# Minibinder design against flavodoxin

Flavodoxin target: MKPLIVYYTWSGNTRKIAKLIQELTGGDIIELVPEKPYPSSYRETVEQAKKEIRENYKPPLKTKIESLEGYDLIFLGTPNWWGTVAPPVATFLSQYDLSGKKIAPFISHGGGGKQRIVEDIKRMCPGSKVLMELVVYYDGGKDLKRLVSDWVRKVLESNW

Starting minibinder: MSEEEFERNIERFLELAEEEIRKVELTPGQREALRRRLRELAELSVKFGDDDARGAFRRIAERYRRGEISFEELLRRVRNAE

Structure prediction before any mutation:
């Protein structure tokens, strides 16, 4: 079974996790890229994200996935933005039918943990089975490879 | 995340910042101003977790210690995570 790895990142932290998942699973990897990039300034991005999340805005994506057929398992990566998924991830979840799929979330955070992220994914994907999440502080440091390896193994075991 | 883990992460950030601050001679007023800015940055990183706030502070503090930027510039850069 070949998984799909879908993620969004602004800082690069979530990409580091996604690349390790790809190395371990041989899965296909796709970065969600909004049509209009967020600002390069951290403070401006923080404020724009706050407004977008408050307004439930779903930015258009450059990224296009022709079909999700052939994938039973999706690793879904997001940073913690204001307690929830980043808006490009919300766009992905709204544009594609994930019914019948398993979703394994992975989260990068600066101290807030997962907060509402897993709950929000479940709410946006009621026909999907949301598996055990991975929660990583920043880029995970020297422990990242071990953390991801242990988690991926558990996720793959739960597919049986 | 539990409220305990939230507070622990804030404390971790601030403890690292204090170690960097001790390497630089600051007046008590300067030290307090810097601590206030660092707490703001730590709290923001907790709410918006797609940054490198700790790395940014280390780099900014290093430049200050080397005399490349003023204390006013240090405060401004920390406030902006630059």
């Amino acid at each position: 079974m070949k998984p799909l790895i879908v993620y969004y990142t602004w800082s690069g932290n979530t990409r580091k996790i996604a690349k390790l998942i790809q190395e371990l699973t041989g899965g296909d990897i796709i970065e969600l890229v909004p049509e209009k990039p967020y600002p390069s300034s951290y403070r401006e991005t923080v404020e724009q994200a706050k407004k977008e999340i408050r307004e439930n805005y779903k930015p258009p994506l450059k990224t296009k996935i022709e079909s999700l057929e052939g994938y039973d398992l999706i690793f879904l990566g997001t940073p913690n933005w204001w307690g929830t998924v980043a808006p490009p991830v919300a766009t992905f979840l709204s544009q594609y039918d994930l019914s019948g799929k398993k979703i394994a979330p992975f989260i990068s955070h600066g101290g807030g943990g997962k907060q509402r992220i897993v709950e929000d994914i479940k709410r946006m994907c009621p026909g999907s089975k949301v598996l055990m999440e991975l929660v990583v502080y920043y880029d995970g440091g020297k422990d990242l490879k071990r953390l991801v390896s242990d988690w991926v193994r558990k996720v793959l075991e739960s597919n049986w | 995340m539990s409220e305990e883990e939230f507070e622990r992460n804030i404390e971790r950030f601030l403890e690292l910042a204090e170690e960097e601050i001790r390497k630089v001679e600051l007046t008590p007023g300067q030290r307090e101003a810097l601590r206030r800015r660092l707490r703001e940055l730590a709290e923001l990183s907790v709410k918006f977790g797609d940054d490198d706030a700790r790395g940014a502070f280390r780099r900014i503090a290093e430049r200050y210690r080397r005399g490349e930027i003023s204390f006013e510039e240090l405060l401004r850069r920390v406030r902006n995570a630059e």

Every structure and binding effect described here was computed, and however plausible, none was measured.

## Round 1: N80D

Binder N80, in helix 4, only grazed target R43. Mutating it to aspartate left predicted affinity essentially unchanged, and the starting design remained the parent. D80 stayed just as peripheral, probably too loosely engaged with the arginine for its negative charge to help.

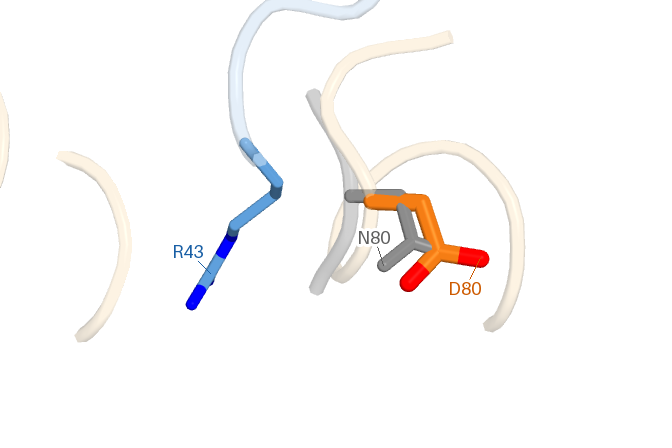
N80D near target R43, with the old side chain in gray, the new one in orange and target residues in blue. In every panel, a dashed line is a polar contact in that particular model; only those that persist from model to model count as bonds in the text.

## Round 2: K47N + N80D

This round paired N80D with a mutation of binder K47, in helix 2, which lay against target W82 and shared a backbone hydrogen bond with it. The pair finished level with the parent in silico and was not kept. N47 preserved both interactions, suggesting that neither required lysine's length or charge.

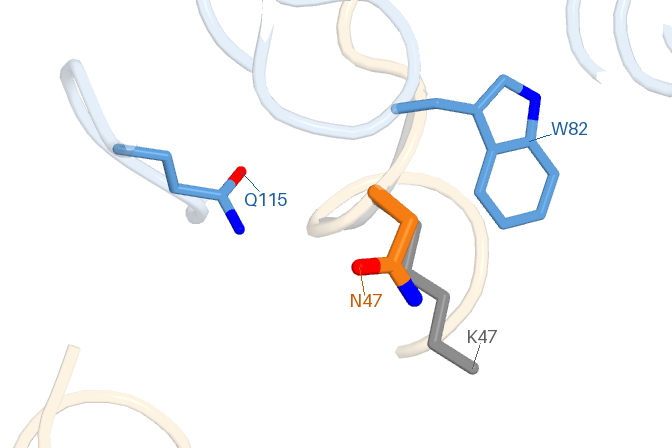
K47N with target W82 and Q115.

## Round 3: R54V + R79E

Binder R54, in helix 3, rested on target Y138, while binder R79, in helix 4, hydrogen-bonded through its backbone to target R43. Replacing both made no appreciable difference to predicted binding, so the parent stood. V54 still reached the tyrosine and E79 kept the backbone bond, which may explain why even a charge reversal was tolerated.

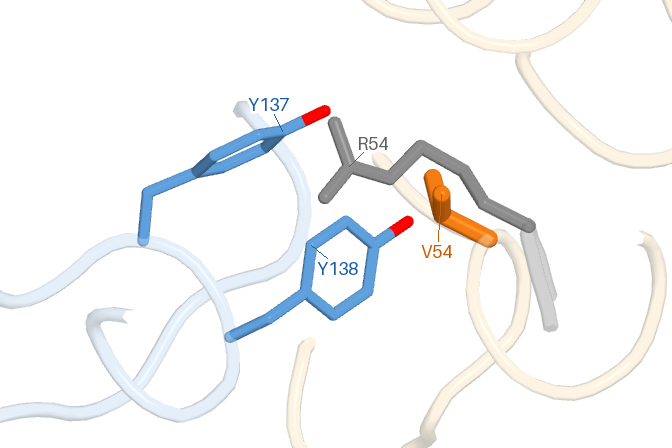
R54V with target Y137 and Y138.

## Round 4: A56V

Binder A56, in helix 3, had no consistent contact with the target. Valine was predicted to strengthen binding, and this design became the parent. V56 reached target Y42, probably by filling space beside the ring with its larger nonpolar side chain. Hydrogen bonds also rearranged: binder S45 gained one to target Y138, binder G49 gained one to target G110, and the backbone bond to target W82 passed from binder K47 to F48.

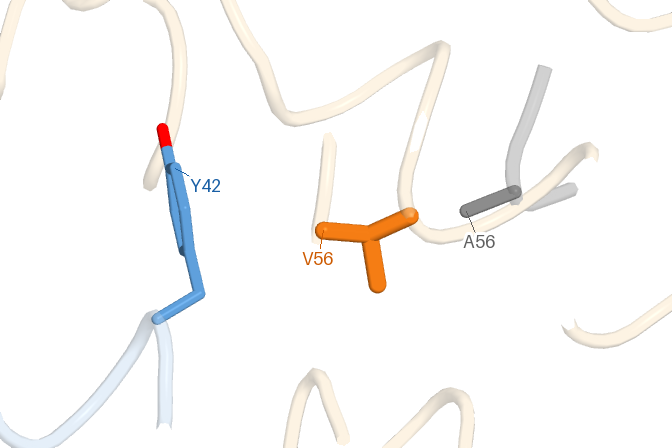
A56V with target Y42.

## Round 5: F48Y

Binder F48, in helix 2, sat among target Y42, V46, A49, W81 and W82. With tyrosine there, predicted affinity was lower, and the mutation was dropped. Y48 retained those neighbors and added a hydrogen bond to target W81. That bond may not have repaid the cost of placing a hydroxyl in such nonpolar surroundings.

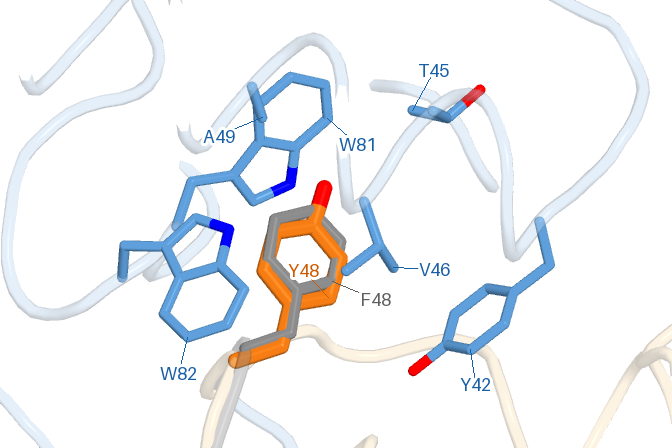
F48Y with target Y42, T45, V46, A49, W81 and W82.

## Round 6: F13Y

In helix 1, binder F13 leaned on target Y138. The tyrosine variant underperformed the parent in silico and was set aside. Y13 only skimmed target Y137 and Y138, and the backbone bonds from binder residues 48–50 to target W82, G110 and N80 were lost, although others formed nearby. The hydroxyl may have kept the ring from seating as before.

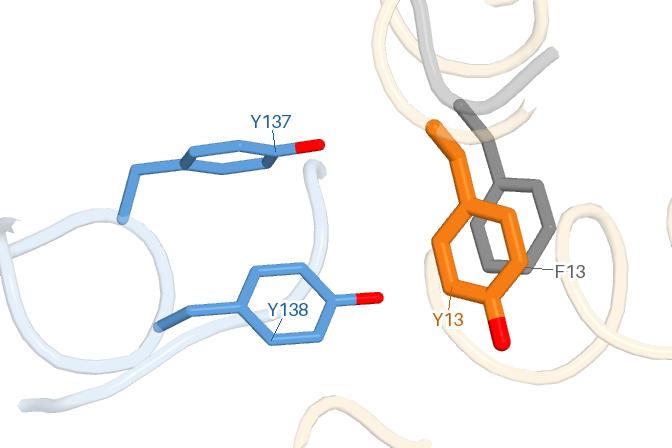
F13Y with target Y137 and Y138.

## Round 7: F13A + S45V

Both binder residues contacted target Y138, F13 through its ring and S45, in helix 2, through a hydrogen bond. The combination was predicted to destabilize the complex severely and was discarded. A13 made only a faint contact with target Y137, while V45 lay against target G110 and Y138 without the hydrogen bond. Losing either the ring or the hydroxyl could have mattered, and this round could not separate them.

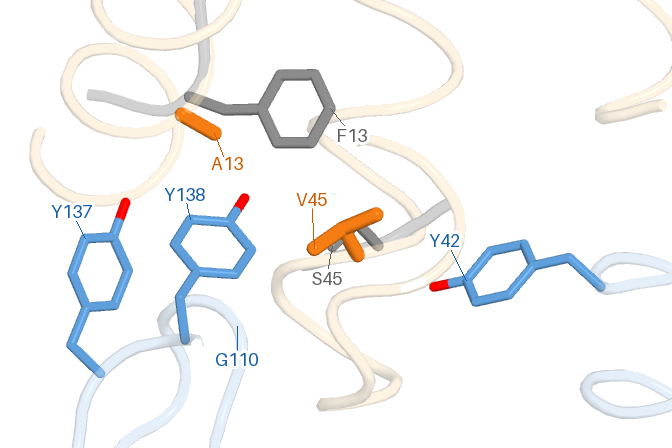
F13A + S45V with target Y42, G110, Y137 and Y138.

## Round 8: R12Q

Binder R12, in helix 1, lay against target Y137. Glutamine came out behind in the prediction, so arginine stayed. Q12 touched the same tyrosine, leaving the result unexplained by contacts alone. One possibility is that arginine's flat, positively charged end suited the aromatic ring better than a neutral amide.

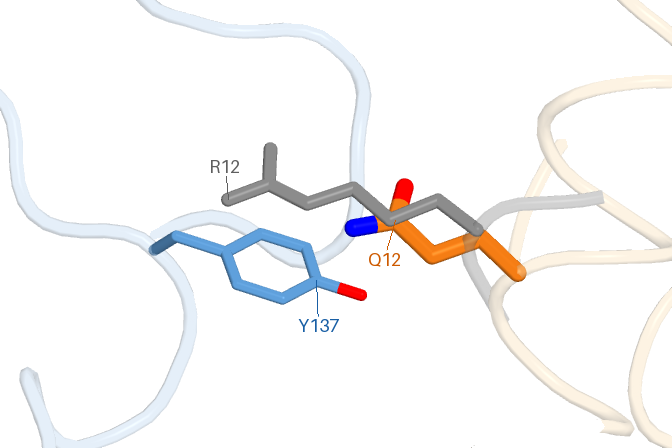
R12Q with target Y137.

## Round 9: A81G + E82S

At the binder's C-terminus, A81 touched target Y42 and E82 had no lasting partner. Predicted affinity was higher with both mutations, and they were carried into the new parent. G81 formed a backbone-to-backbone hydrogen bond with target Y42, S82 settled against target S41, and the backbone of binder N80 also bonded to that serine. Binder S45 switched its hydrogen bond from target Y138 to Y42. Smaller residues plausibly let the tail fit more closely, though neither mutation could be credited alone.

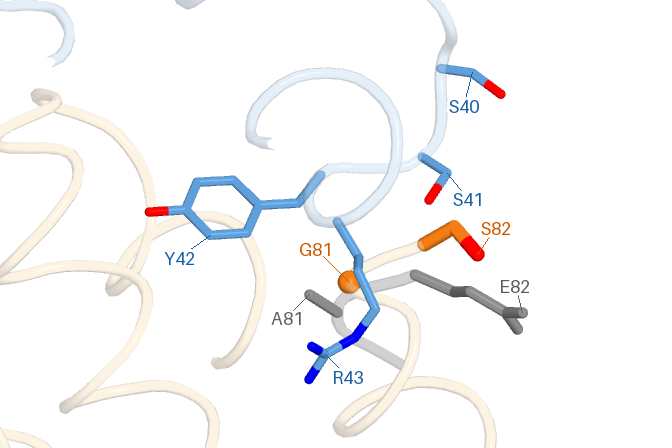
A81G + E82S with target S40, S41, Y42 and R43.

## Round 10: F48M

Binder F48 still occupied the nonpolar site lined by target Y42, V46, A49, W81 and W82. Methionine had no clear effect on predicted affinity and was not adopted. M48 lost touch with target Y42 and A49 but kept the valine, both tryptophans and the backbone bond to W82. Taken with F48Y, this suggested that nonpolar character mattered more here than an aromatic ring.

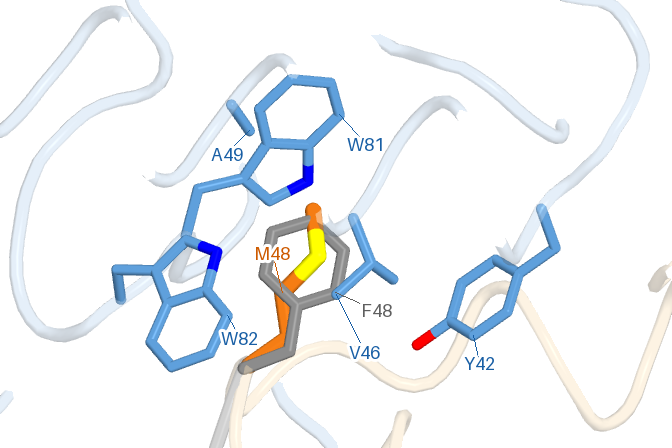
F48M with target Y42, V46, A49, W81 and W82.

## Round 11: R12M + L44F

Binder R12 contacted target Y137, and binder L44, in helix 2, nestled against target Y42, R43 and V46. The double mutant fell far behind in the prediction, leaving the parent in place. Both new side chains kept the same partners, and F44 added a backbone bond to target Y42, but binder D51 lost its backbone bond to target N13. Removing the arginine may have hurt, as in round 8, or the bulkier phenylalanine may have crowded the interface; neither mutation was tested alone.

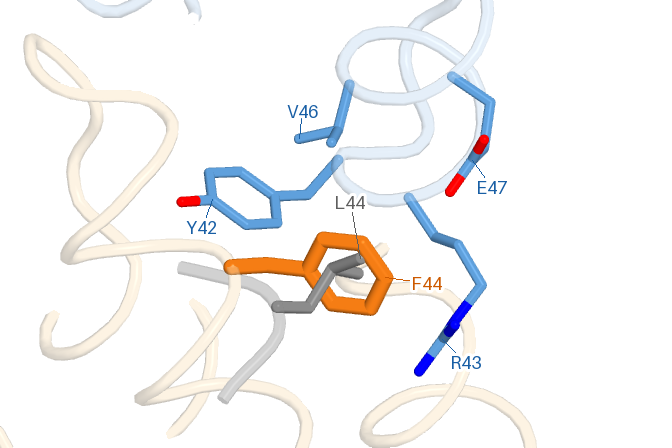
L44F with target Y42, R43, V46 and E47.

## Round 12: F13V

In this parent, binder F13 made only light contact with target Y138. Valine was predicted to weaken binding sharply and was rejected. V13 merely brushed target G110 and Y137, and the binder shifted on the target, losing the contact of its R12 with target Y137 and the backbone bond of its F48 to target W82. Together with the tyrosine and alanine variants, this suggested that phenylalanine's particular shape helped position the binder, perhaps through packing within the binder itself.

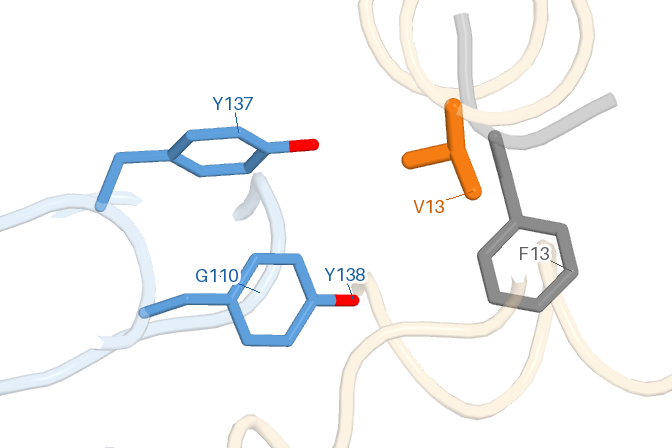
F13V with target G110, Y137 and Y138.

## Round 13: D52G

Binder D52, in helix 3, lay against target S11. The glycine variant outperformed the parent in silico and replaced it. G52 only lightly touched target W10, S11, Y42 and Y138, but elsewhere binder F13 and L16 settled onto target Y138 and Y137, respectively, and binder S45 regained its hydrogen bond to Y138. Removing the side chain probably relieved crowding or excess negative charge beside binder D50 and D51.

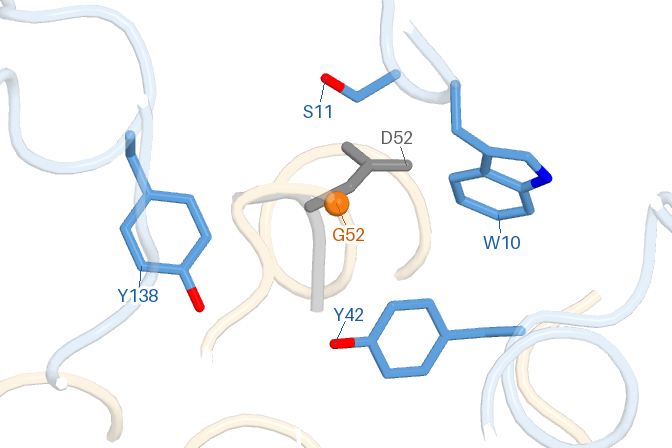
D52G with target W10, S11, Y42 and Y138.

## Round 14: G81V

Binder G81 held target Y42 through a backbone hydrogen bond. Predicted affinity was much lower with valine, so glycine was retained. V81 kept the bond and added side-chain contact with the tyrosine, but neighboring binder N80 lost hydrogen bonds to target S41 and R43. A branched residue likely hindered the conformation that let the tail follow this stretch of the target.

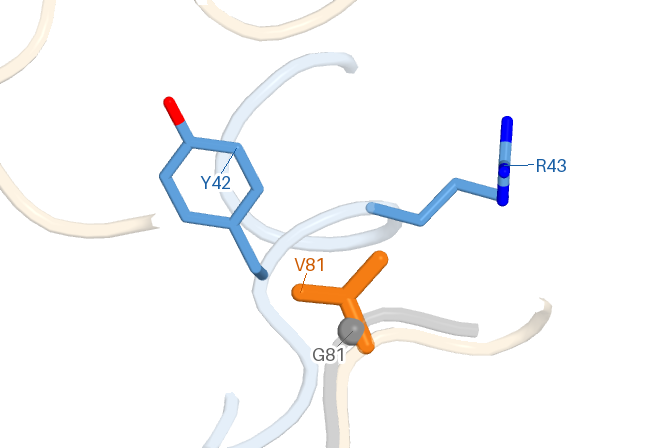
G81V with target Y42 and R43.

## Round 15: D51Y

Binder D51, in the loop between helices 2 and 3, hydrogen-bonded to target S11, N13 and S108 and also touched target H109 and Y138. Tyrosine was predicted to destabilize the complex and was not kept. Y51 lay instead against target G110, Y137 and Y138, bonding to Y137, while binder F13, L16 and S45 lost their contacts with those tyrosines. The large ring apparently gave up a polar site suited to a small carboxylate and displaced other useful contacts.

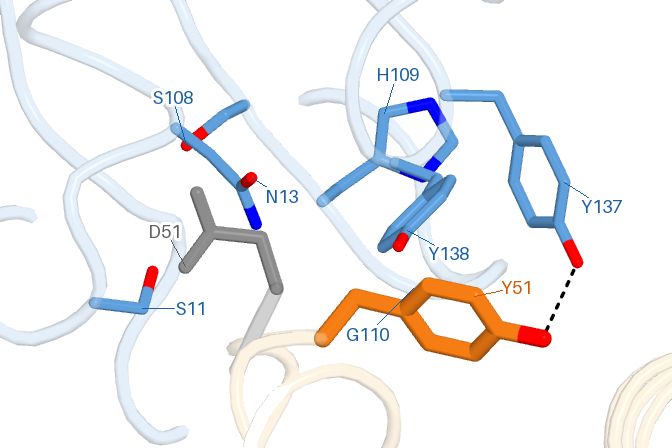
D51Y with target S11, N13, S108, H109, G110, Y137 and Y138.

## Final design

The best design was the one from round 13, carrying D52G + A56V + A81G + E82S. It came out far ahead of the starting design in the prediction, with a confidently modelled interface in which binder V56 now rested on target W10.

Final sequence: MSEEEFERNIERFLELAEEEIRKVELTPGQREALRRRLRELAELSVKFGDDGARGVFRRIAERYRRGEISFEELLRRVRNGS

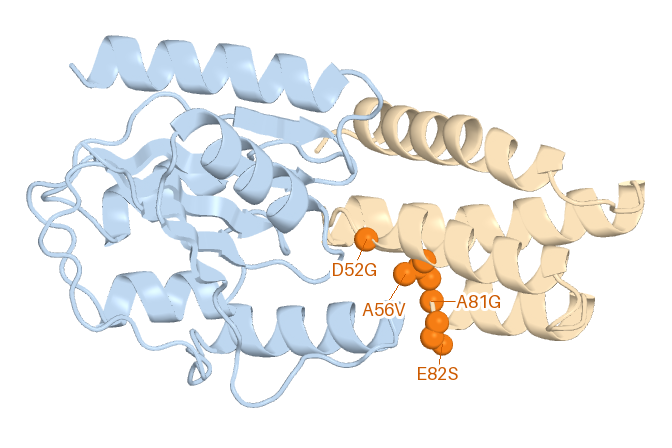
The final complex, with the target in pale blue, the binder in pale orange and side chains that differ from the start as orange spheres.

## What the predictions favored against flavodoxin

The interface centered on binder residues 48–51. The predictions favored a nonpolar side chain at 48, phenylalanine or methionine, against target V46, W81 and W82. Binder G49 and D50, never mutated, supplied backbone bonds to target G110 and N80, and aspartate at 51 suited the polar site formed by target S11, N13 and S108.

Around this center, the predictions favored arginine at binder position 12 and phenylalanine at 13, facing target Y137 and Y138, along with glycine at 52 and valine at 56. A small glycine-serine tail at 81–82 suited target S41 and Y42. Binder positions 47, 54, 79 and 80 tolerated the mutations tried, without predicted benefit.

The predictions argued against tyrosine at binder positions 13, 48 or 51, a smaller residue at 13, glutamine at 12 and valine at 81. S45V and L44F remained suspect, having appeared only in pairs that fared badly. An added contact was no guarantee of higher predicted affinity, especially when neighboring residues lost theirs.